The binder, a nanobody, covers a patch of β-strands on Enhancer of rudimentary homolog from Neoptera, along with parts of the neighbouring helices and loops. All structures and changes in binding described here are computed, not measured.

Target sequence: MESHTILLVQPGSRPETRTYSDYESVNDCMEGVCKIYEEHLKRKNPNTPTITYDISQLFDFVDQLADLSCLVYQKSTNTYAPYNKDWIKEKIYILLRQAAGQSD

Starting nanobody: EVQLVESGGRLVRTGGSLRLSCAASGSVSRIENMGWFRQAPGKEREVVALIFARNGWSWHADFVKGRFTISRDNAKNTVYLQMNSLKPEDTAVYYCAADLGGTSRKYWGQGTQVTVSS

Structure prediction before any mutation:
């Protein structure tokens, strides 16, 4: 069973702009963060048929968000544990390295 | 566009119970989650509970855990907040909110006043 994960995104300083989305797993949530950045790039580059970026560009985008965090369901305690922006970056890095290794 | 209409806020005594309702209309198929937020005078708006469209999963803030329960009637596009064991600290305007797609579109109701007397 995968861990239900809630993503909290606050683009700017006003807390009422914070949005929530959920995912069936931590990995799905990390892919969701990547998709958020990809949609940002599509809006800035609407005439570009293919979106490419390196991880430093993604992490710069993440750093500009006023808040990015997630809540991960813990079966053992039946509670959600909070994780911050740095933890999310580490998980994305691991995910992207694993995807690159599998492609090879 | 989504419109959210809250109802059910009123004055109750400490220890009492109250049920809030939020009816959603418009582009409701695009809603990824709905939730309850509250704002007491002079304080920032804070999340109380969320319910997600995918599997009906819910989450409650620690300060209401065990006392408040969010639920959803999918057929009516209506979300409820059952509030039990109410305390004076729960006094606030309660807002319904909906997120449509993960980053950019949040809709708010007009709010409903809940007052808990000591």
């Amino acid at each position: 069973m995968e861990s239900h994960t809630i993503l909290l995104v606050q683009p700017g300083s006003r807390p009422e702009t914070r949005t929530y989305s959920d995912y069936e797993s931590v990995n799905d949530c990390m892919e969701g963060v990547c998709k958020i950045y990809e949609e940002h790039l599509k809006r800035k580059n609407p005439n570009t048929p293919t979106i490419t970026y390196d991880i430093s560009q993604l992490f710069d985008f993440v750093d500009q968000l006023a808040d990015l965090s997630c809540l991960v369901y813990q079966k053992s305690t039946n509670t959600y544990a909070p994780y911050n922006k740095d933890w999310i970056k580490e998980k994305i890095y691991i995910l992207l390295r694993q995807a690159a290794g599998q492609s090879d | 566009e989504v419109q959210l209409v809250e109802s059910g806020g009123r004055l109750v005594r400490t220890g009492g119970s109250l049920r809030l309702s939020c009816a959603a209309s418009g582009s409701v198929s695009r809603i990824e989650n709905m939730g309850w937020f509250r704002q007491a005078p002079g304080k920032e708006r804070e999340v109380v509970a969320l319910i997600f469209a995918r599997n009906g999963w819910s989450w409650h803030a620690d300060f209401v855990k065990g006392r408040f329960t969010i639920s959803r009637d999918n057929a009516k596009n209506t979300v409820y907040l059952q509030m039990n064991s109410l305390k004076p600290e729960d006094t606030a305007v309660y807002y319904c909110a909906a997120d449509l797609g993960g980053t950019s579109r949040k809709y708010w109701g007009q709010g409903t006043q809940v007052t808990v007397s000591s």

Residues are numbered sequentially along each chain, not by an antibody scheme. Each step makes one change to the working design, the best variant so far.

## Step 1: S104P

The S104P substitution is predicted to be about neutral for affinity. In the binder's CDR3, S104 only grazes target T19, and proline makes no lasting contact. The nanobody shifts on the target, but there seems to be little to lose at this position. The working design keeps serine.

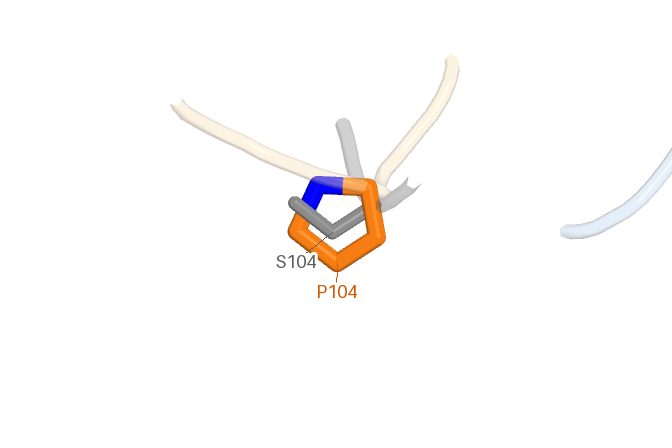
S104P, with the old binder laid onto the new pose, the old side chain gray and the new one orange; target residues, blue in close-ups, are too distant to be drawn here. Only one of the repeated predictions is pictured each time, with dashes for its possible hydrogen bonds; only those that persist from model to model count as bonds in the text.

## Step 2: F52Y

F52Y is modelled as a far worse binder and is dropped. F52, in CDR2, rests against target H4, I6, Y20, S21 and D22. With tyrosine, the nanobody has no reliable placement, which suggests that this snug site accommodates an extra hydroxyl poorly.

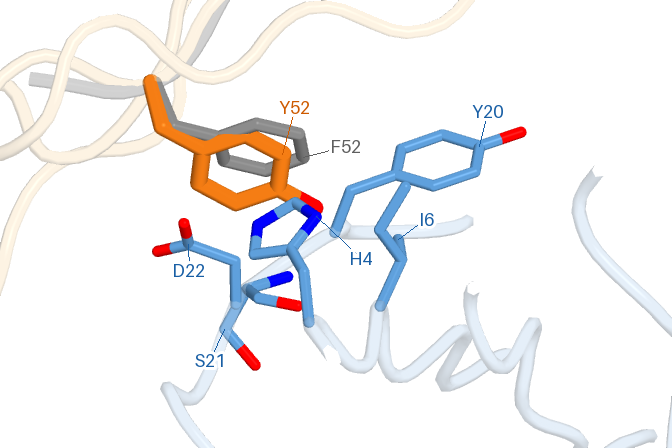
F52Y laid onto the earlier design's pose, with target H4, I6, Y20, S21 and D22.

## Step 3: D99I

In the calculations, D99I weakens binding sharply. D99, in CDR3, lies against target T19 and hydrogen-bonds to the backbone of target Y20. Isoleucine's side chain cannot form that bond, which may be why no convincing complex emerges. Aspartate stays.

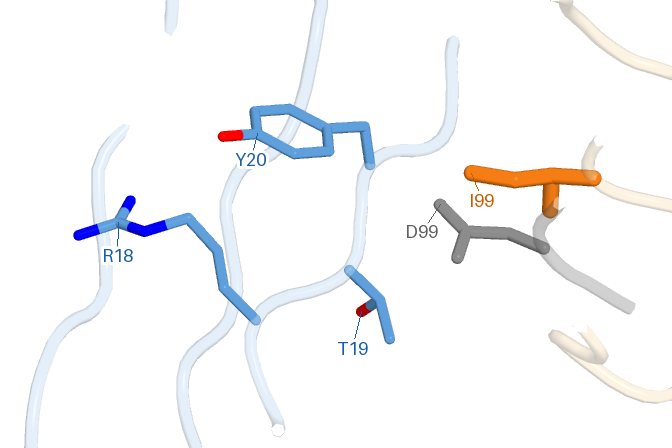
D99I beside target R18, T19 and Y20.

## Step 4: K106G

The K106G substitution is expected to reduce affinity greatly. K106, in CDR3, hydrogen-bonds to the backbone of target R18, whereas the glycine variant has no well-defined pose. Losing the side chain and loosening the loop could both contribute. The change is set aside.

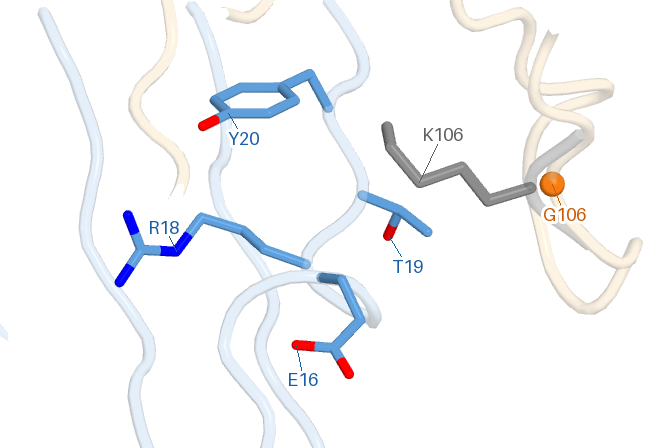
K106G laid onto the earlier design's pose, with target E16, R18, T19 and Y20.

## Step 5: K106L

K106L is probably a much worse binder, by prediction, and lysine is retained. Leucine offers bulk but no side-chain donor for the backbone of target R18, and the placement is again uncertain. Hydrocarbon alone apparently cannot replace lysine.

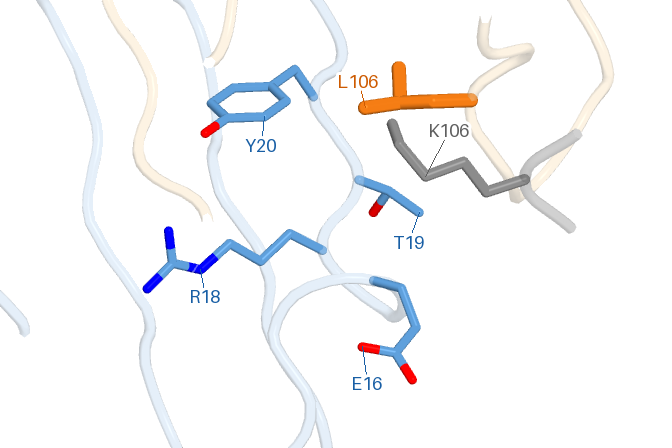
K106L near target E16, R18, T19 and Y20.

## Step 6: D99M

D99M is computed to weaken binding and is not kept. Methionine is more flexible than isoleucine, but it too lacks the carboxylate that bonds to the backbone of target Y20. The resulting complex is too uncertain to assign new contacts.

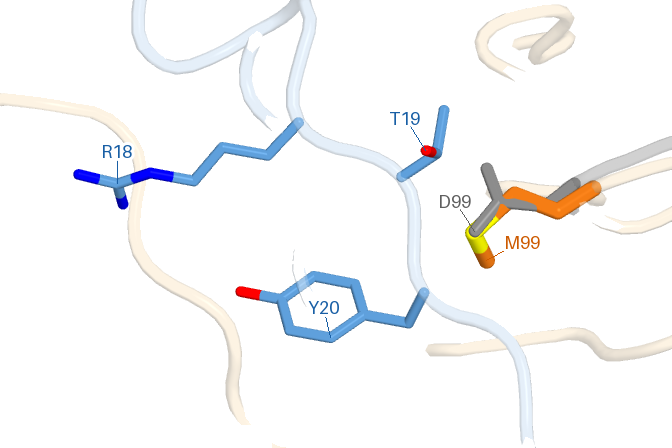
D99M beside target R18, T19 and Y20.

## Step 7: W59L

The W59L substitution lowers predicted affinity. W59, in CDR2, covers a hydrophobic patch formed by target I6, L71 and Y80. Leucine is also nonpolar but probably too small to span it, and the variant finds no clear pose. Tryptophan remains.

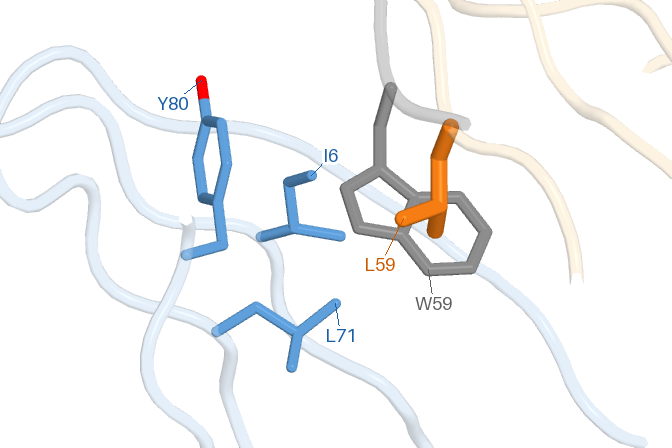
W59L with target I6, L71 and Y80.

## Step 8: R54Y

R54Y is expected to be a worse binder and is discarded. R54, in CDR2, forms a salt bridge with target D22, hydrogen-bonds to that residue's backbone and leans on target E24. Tyrosine puts a rigid, uncharged ring by this acidic patch, a plausible mismatch, and the nanobody's position becomes uncertain.

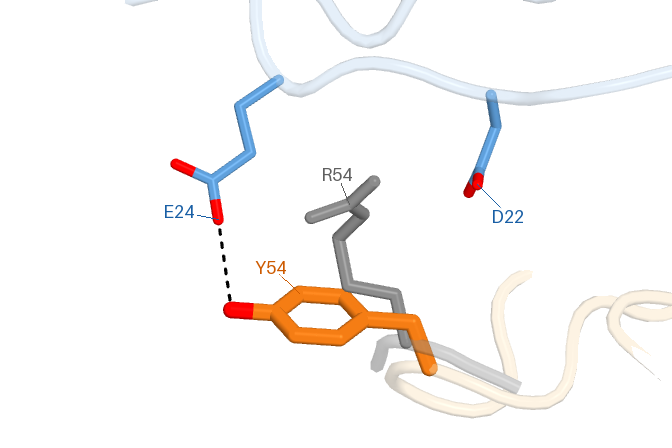
R54Y with target D22 and E24.

## Step 9: R54S

In the calculations, R54S leaves binding about unchanged. Serine gives up the contacts with target D22 and E24, holds no new ones, and the pose shifts. The salt bridge therefore looks dispensable, and tyrosine's penalty more likely comes from its ring than from the lost charge. With no gain, the working design keeps arginine.

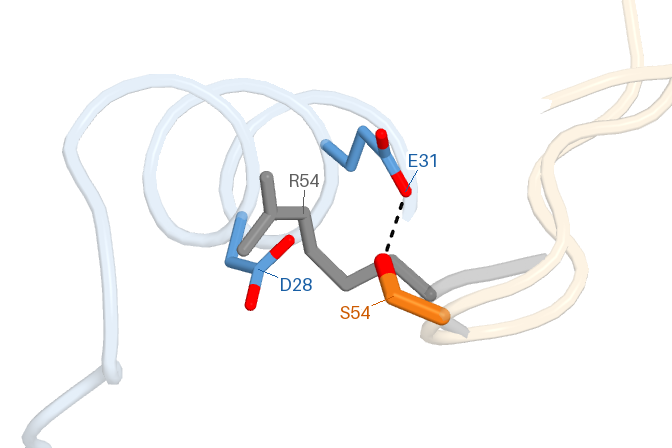
R54S, with the old binder laid onto the new pose, near target D28 and E31.

## Step 10: R105G

The R105G substitution is predicted to enhance affinity greatly. R105, in CDR3, has no consistent contact with the target, and glycine merely brushes target T17 and T19. The gains appear elsewhere: binder E32 hydrogen-bonds to target S21, and binder T103 settles against target P11. Removing a long, unengaged side chain, or giving the backbone more freedom, may let the loops seat better. R105G enters the working design.

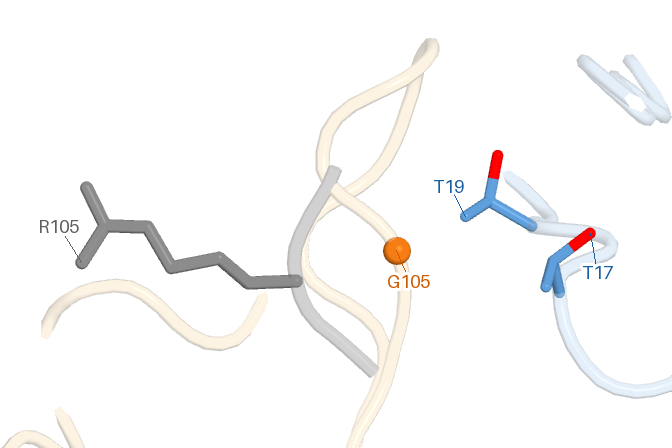
R105G beside target T17 and T19.

## Step 11: F52Y

F52Y, now alongside G105, is modelled as a far worse binder and is rejected. Tyrosine still lies against target S21 and D22 and forms a hydrogen bond to the backbone of target Y20, but it loses phenylalanine's packing with target H4, I6 and Y20. The new polar bond apparently does not repay that loss.

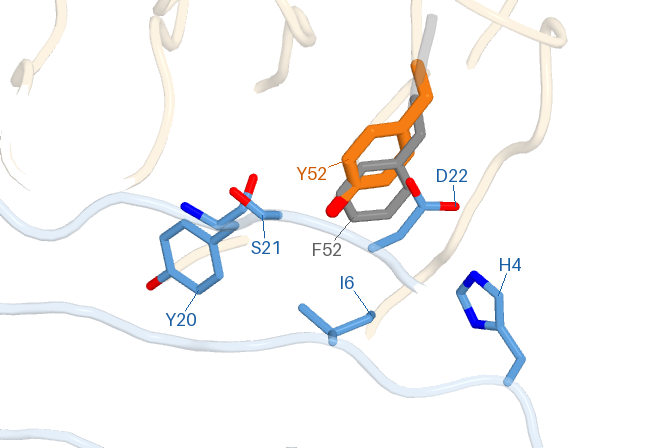
F52Y among target H4, I6, Y20, S21 and D22.

## Step 12: D99L

D99L is computed to weaken binding severely. In the working design, D99 sits against target T19 and Y20 and still bonds to the latter's backbone. Leucine has a similar branched shape but gives no dependable pose, pointing to a need for aspartate's polar end. The change is dropped.

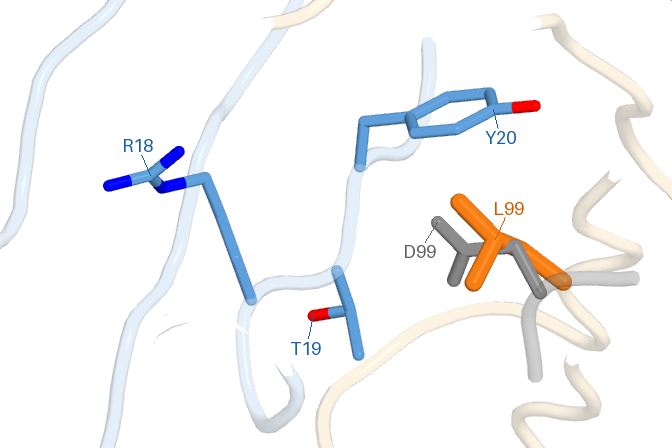
D99L beside target R18, T19 and Y20.

## Step 13: R54Y

The R54Y substitution, made with G105 present, reduces predicted affinity. Here arginine only skims target D22, Y23 and E24, and tyrosine holds no persistent contact. Such light contacts do not readily explain the loss. Arginine stays.

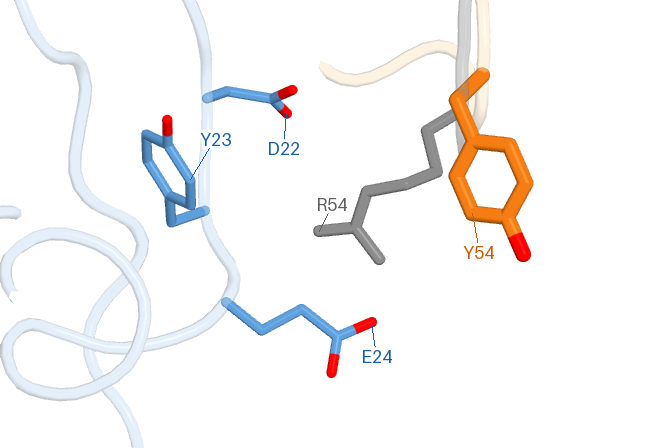
R54Y near target D22, Y23 and E24.

## Step 14: S104W

S104W is expected to be a much poorer binder and is left out. Serine has no stable partner on the target, yet with tryptophan the nanobody cannot be placed with confidence. Since proline is tolerated in the starting design, size is a plausible cause: a large ring may crowd the interface or distort CDR3.

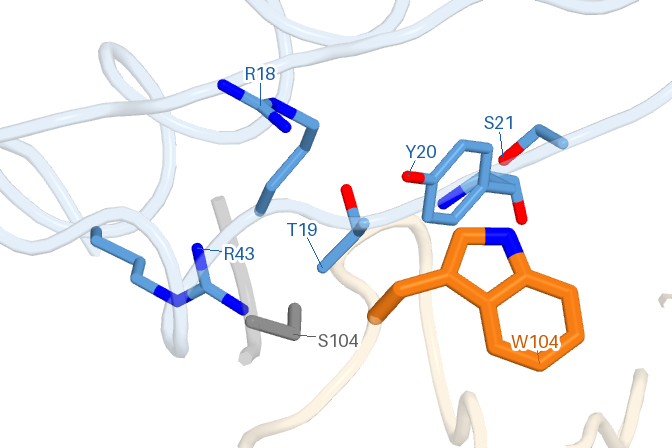
S104W laid onto the earlier design's pose, with target R18, T19, Y20, S21 and R43.

## Step 15: N55Q

In the calculations, N55Q leaves binding much as it is. N55, in CDR2, makes glancing contact with target D22 and E24, and glutamine with E24 alone. Lengthening an amide side chain at the rim seems to matter little, and asparagine is kept.

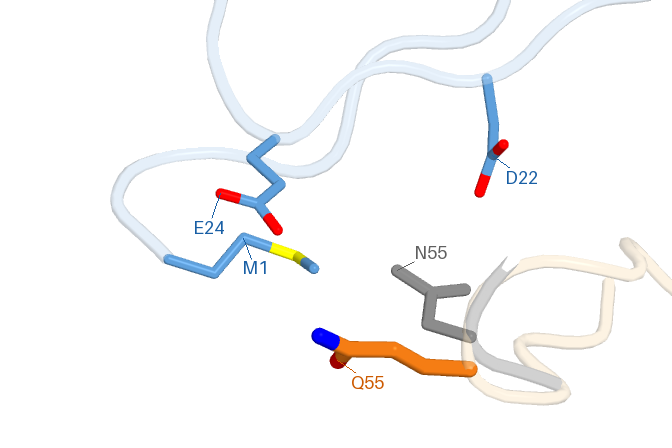
N55Q near target M1, D22 and E24.

## Step 16: D99S

The D99S substitution is predicted to cut affinity sharply, so aspartate remains. Serine is polar, but it is shorter and uncharged and may not reach the backbone of target Y20. No trustworthy pose emerges, suggesting that polarity alone is not enough here.

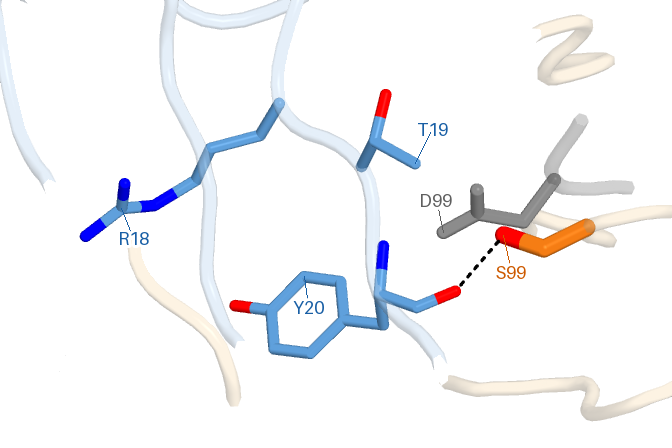
D99S beside target R18, T19 and Y20.

## Step 17: F52K

F52K is probably a far weaker binder, according to the prediction, and is not adopted. Lysine replaces the flat ring next to target H4, I6 and Y20 with a flexible, charged chain. Burying that charge is likely to be costly, and the complex is poorly defined.

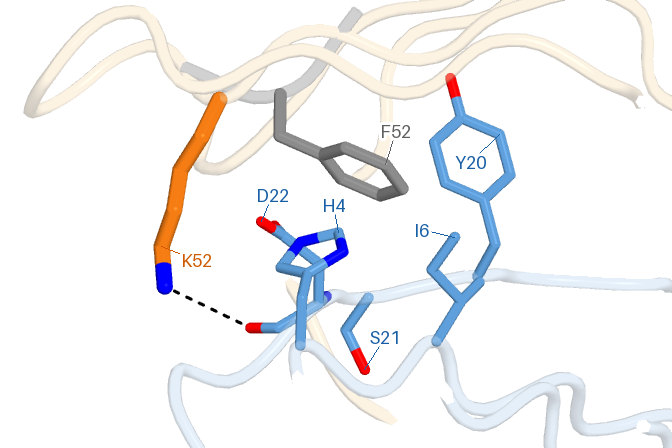
F52K among target H4, I6, Y20, S21 and D22.

## Step 18: F52S

F52S is computed to weaken binding. Of phenylalanine's contacts, serine retains only a faint touch on target D22. Binder W57 gains packing against target I6 and D22, which may partly make up for the missing ring. The working design keeps phenylalanine.

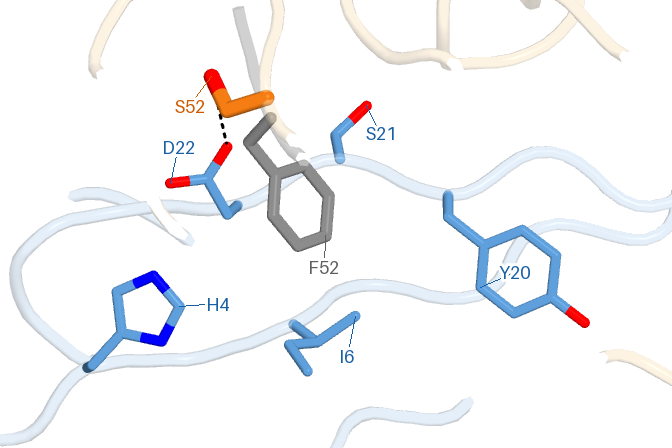
F52S among target H4, I6, Y20, S21 and D22.

## Step 19: T103V

The T103V substitution enhances predicted affinity. T103, in CDR3, rests on target P11, and valine keeps that contact while adding target I36. Trading a hydroxyl for a methyl preserves the branched shape and probably suits these nonpolar neighbours better. Binder N33 also regains packing against target Y20. T103V is carried forward.

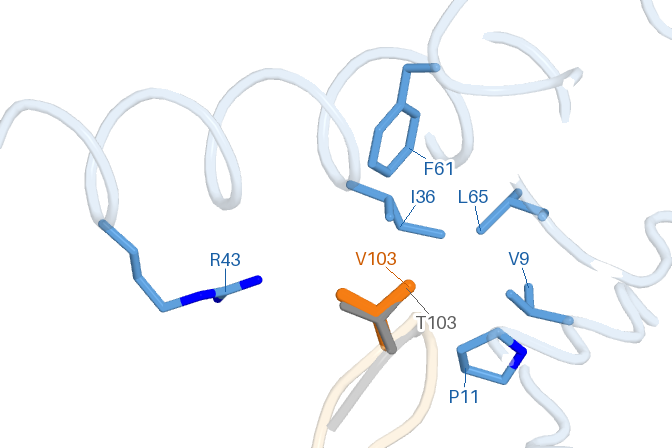
T103V with target V9, P11, I36, R43, F61 and L65.

## What this target wants

The best design overall carries R105G and T103V. It is predicted to bind far better than the start, with a confidently modelled interface.

Final nanobody: EVQLVESGGRLVRTGGSLRLSCAASGSVSRIENMGWFRQAPGKEREVVALIFARNGWSWHADFVKGRFTISRDNAKNTVYLQMNSLKPEDTAVYYCAADLGGVSGKYWGQGTQVTVSS

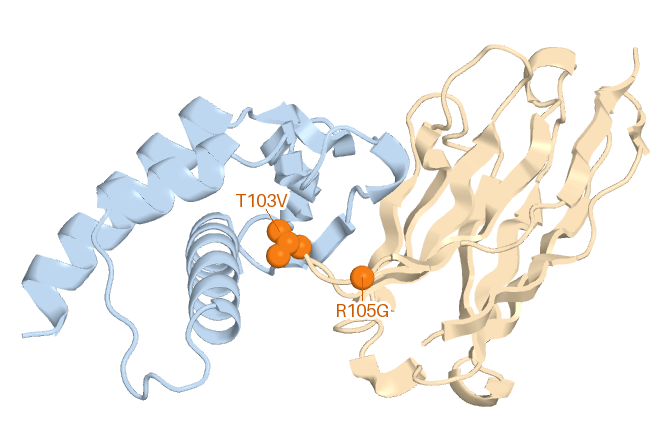
The whole final complex, with the target pale blue, the binder pale orange and the changes R105G and T103V as orange spheres.

The predictions favor a binder that pairs polar side chains with the target's exposed backbone. Binder N33 and D99 bond to the main chain of target Y20, and binder K106 to that of target R18. Every replacement tried for D99 or K106 lowers predicted binding, so aspartate and lysine are the preferred choices.

They also favor aromatic packing beside those bonds: phenylalanine at binder position 52 against target H4, I6 and Y20, and tryptophan at binder position 59 over target I6, L71 and Y80. Even tyrosine for the first, or leucine for the second, fares worse. Binder F37 and L50 add packing around target Y20, though they are not varied here.

In CDR3, the modelled gains come from glycine at position 105 and a small hydrophobic side chain at 103, facing target P11 and I36. Binder positions 54, 55 and 104 tolerate serine, glutamine and proline respectively, without benefit. The predictions argue against bulky rings at 54 and 104, even where the existing side chain has little contact with the target.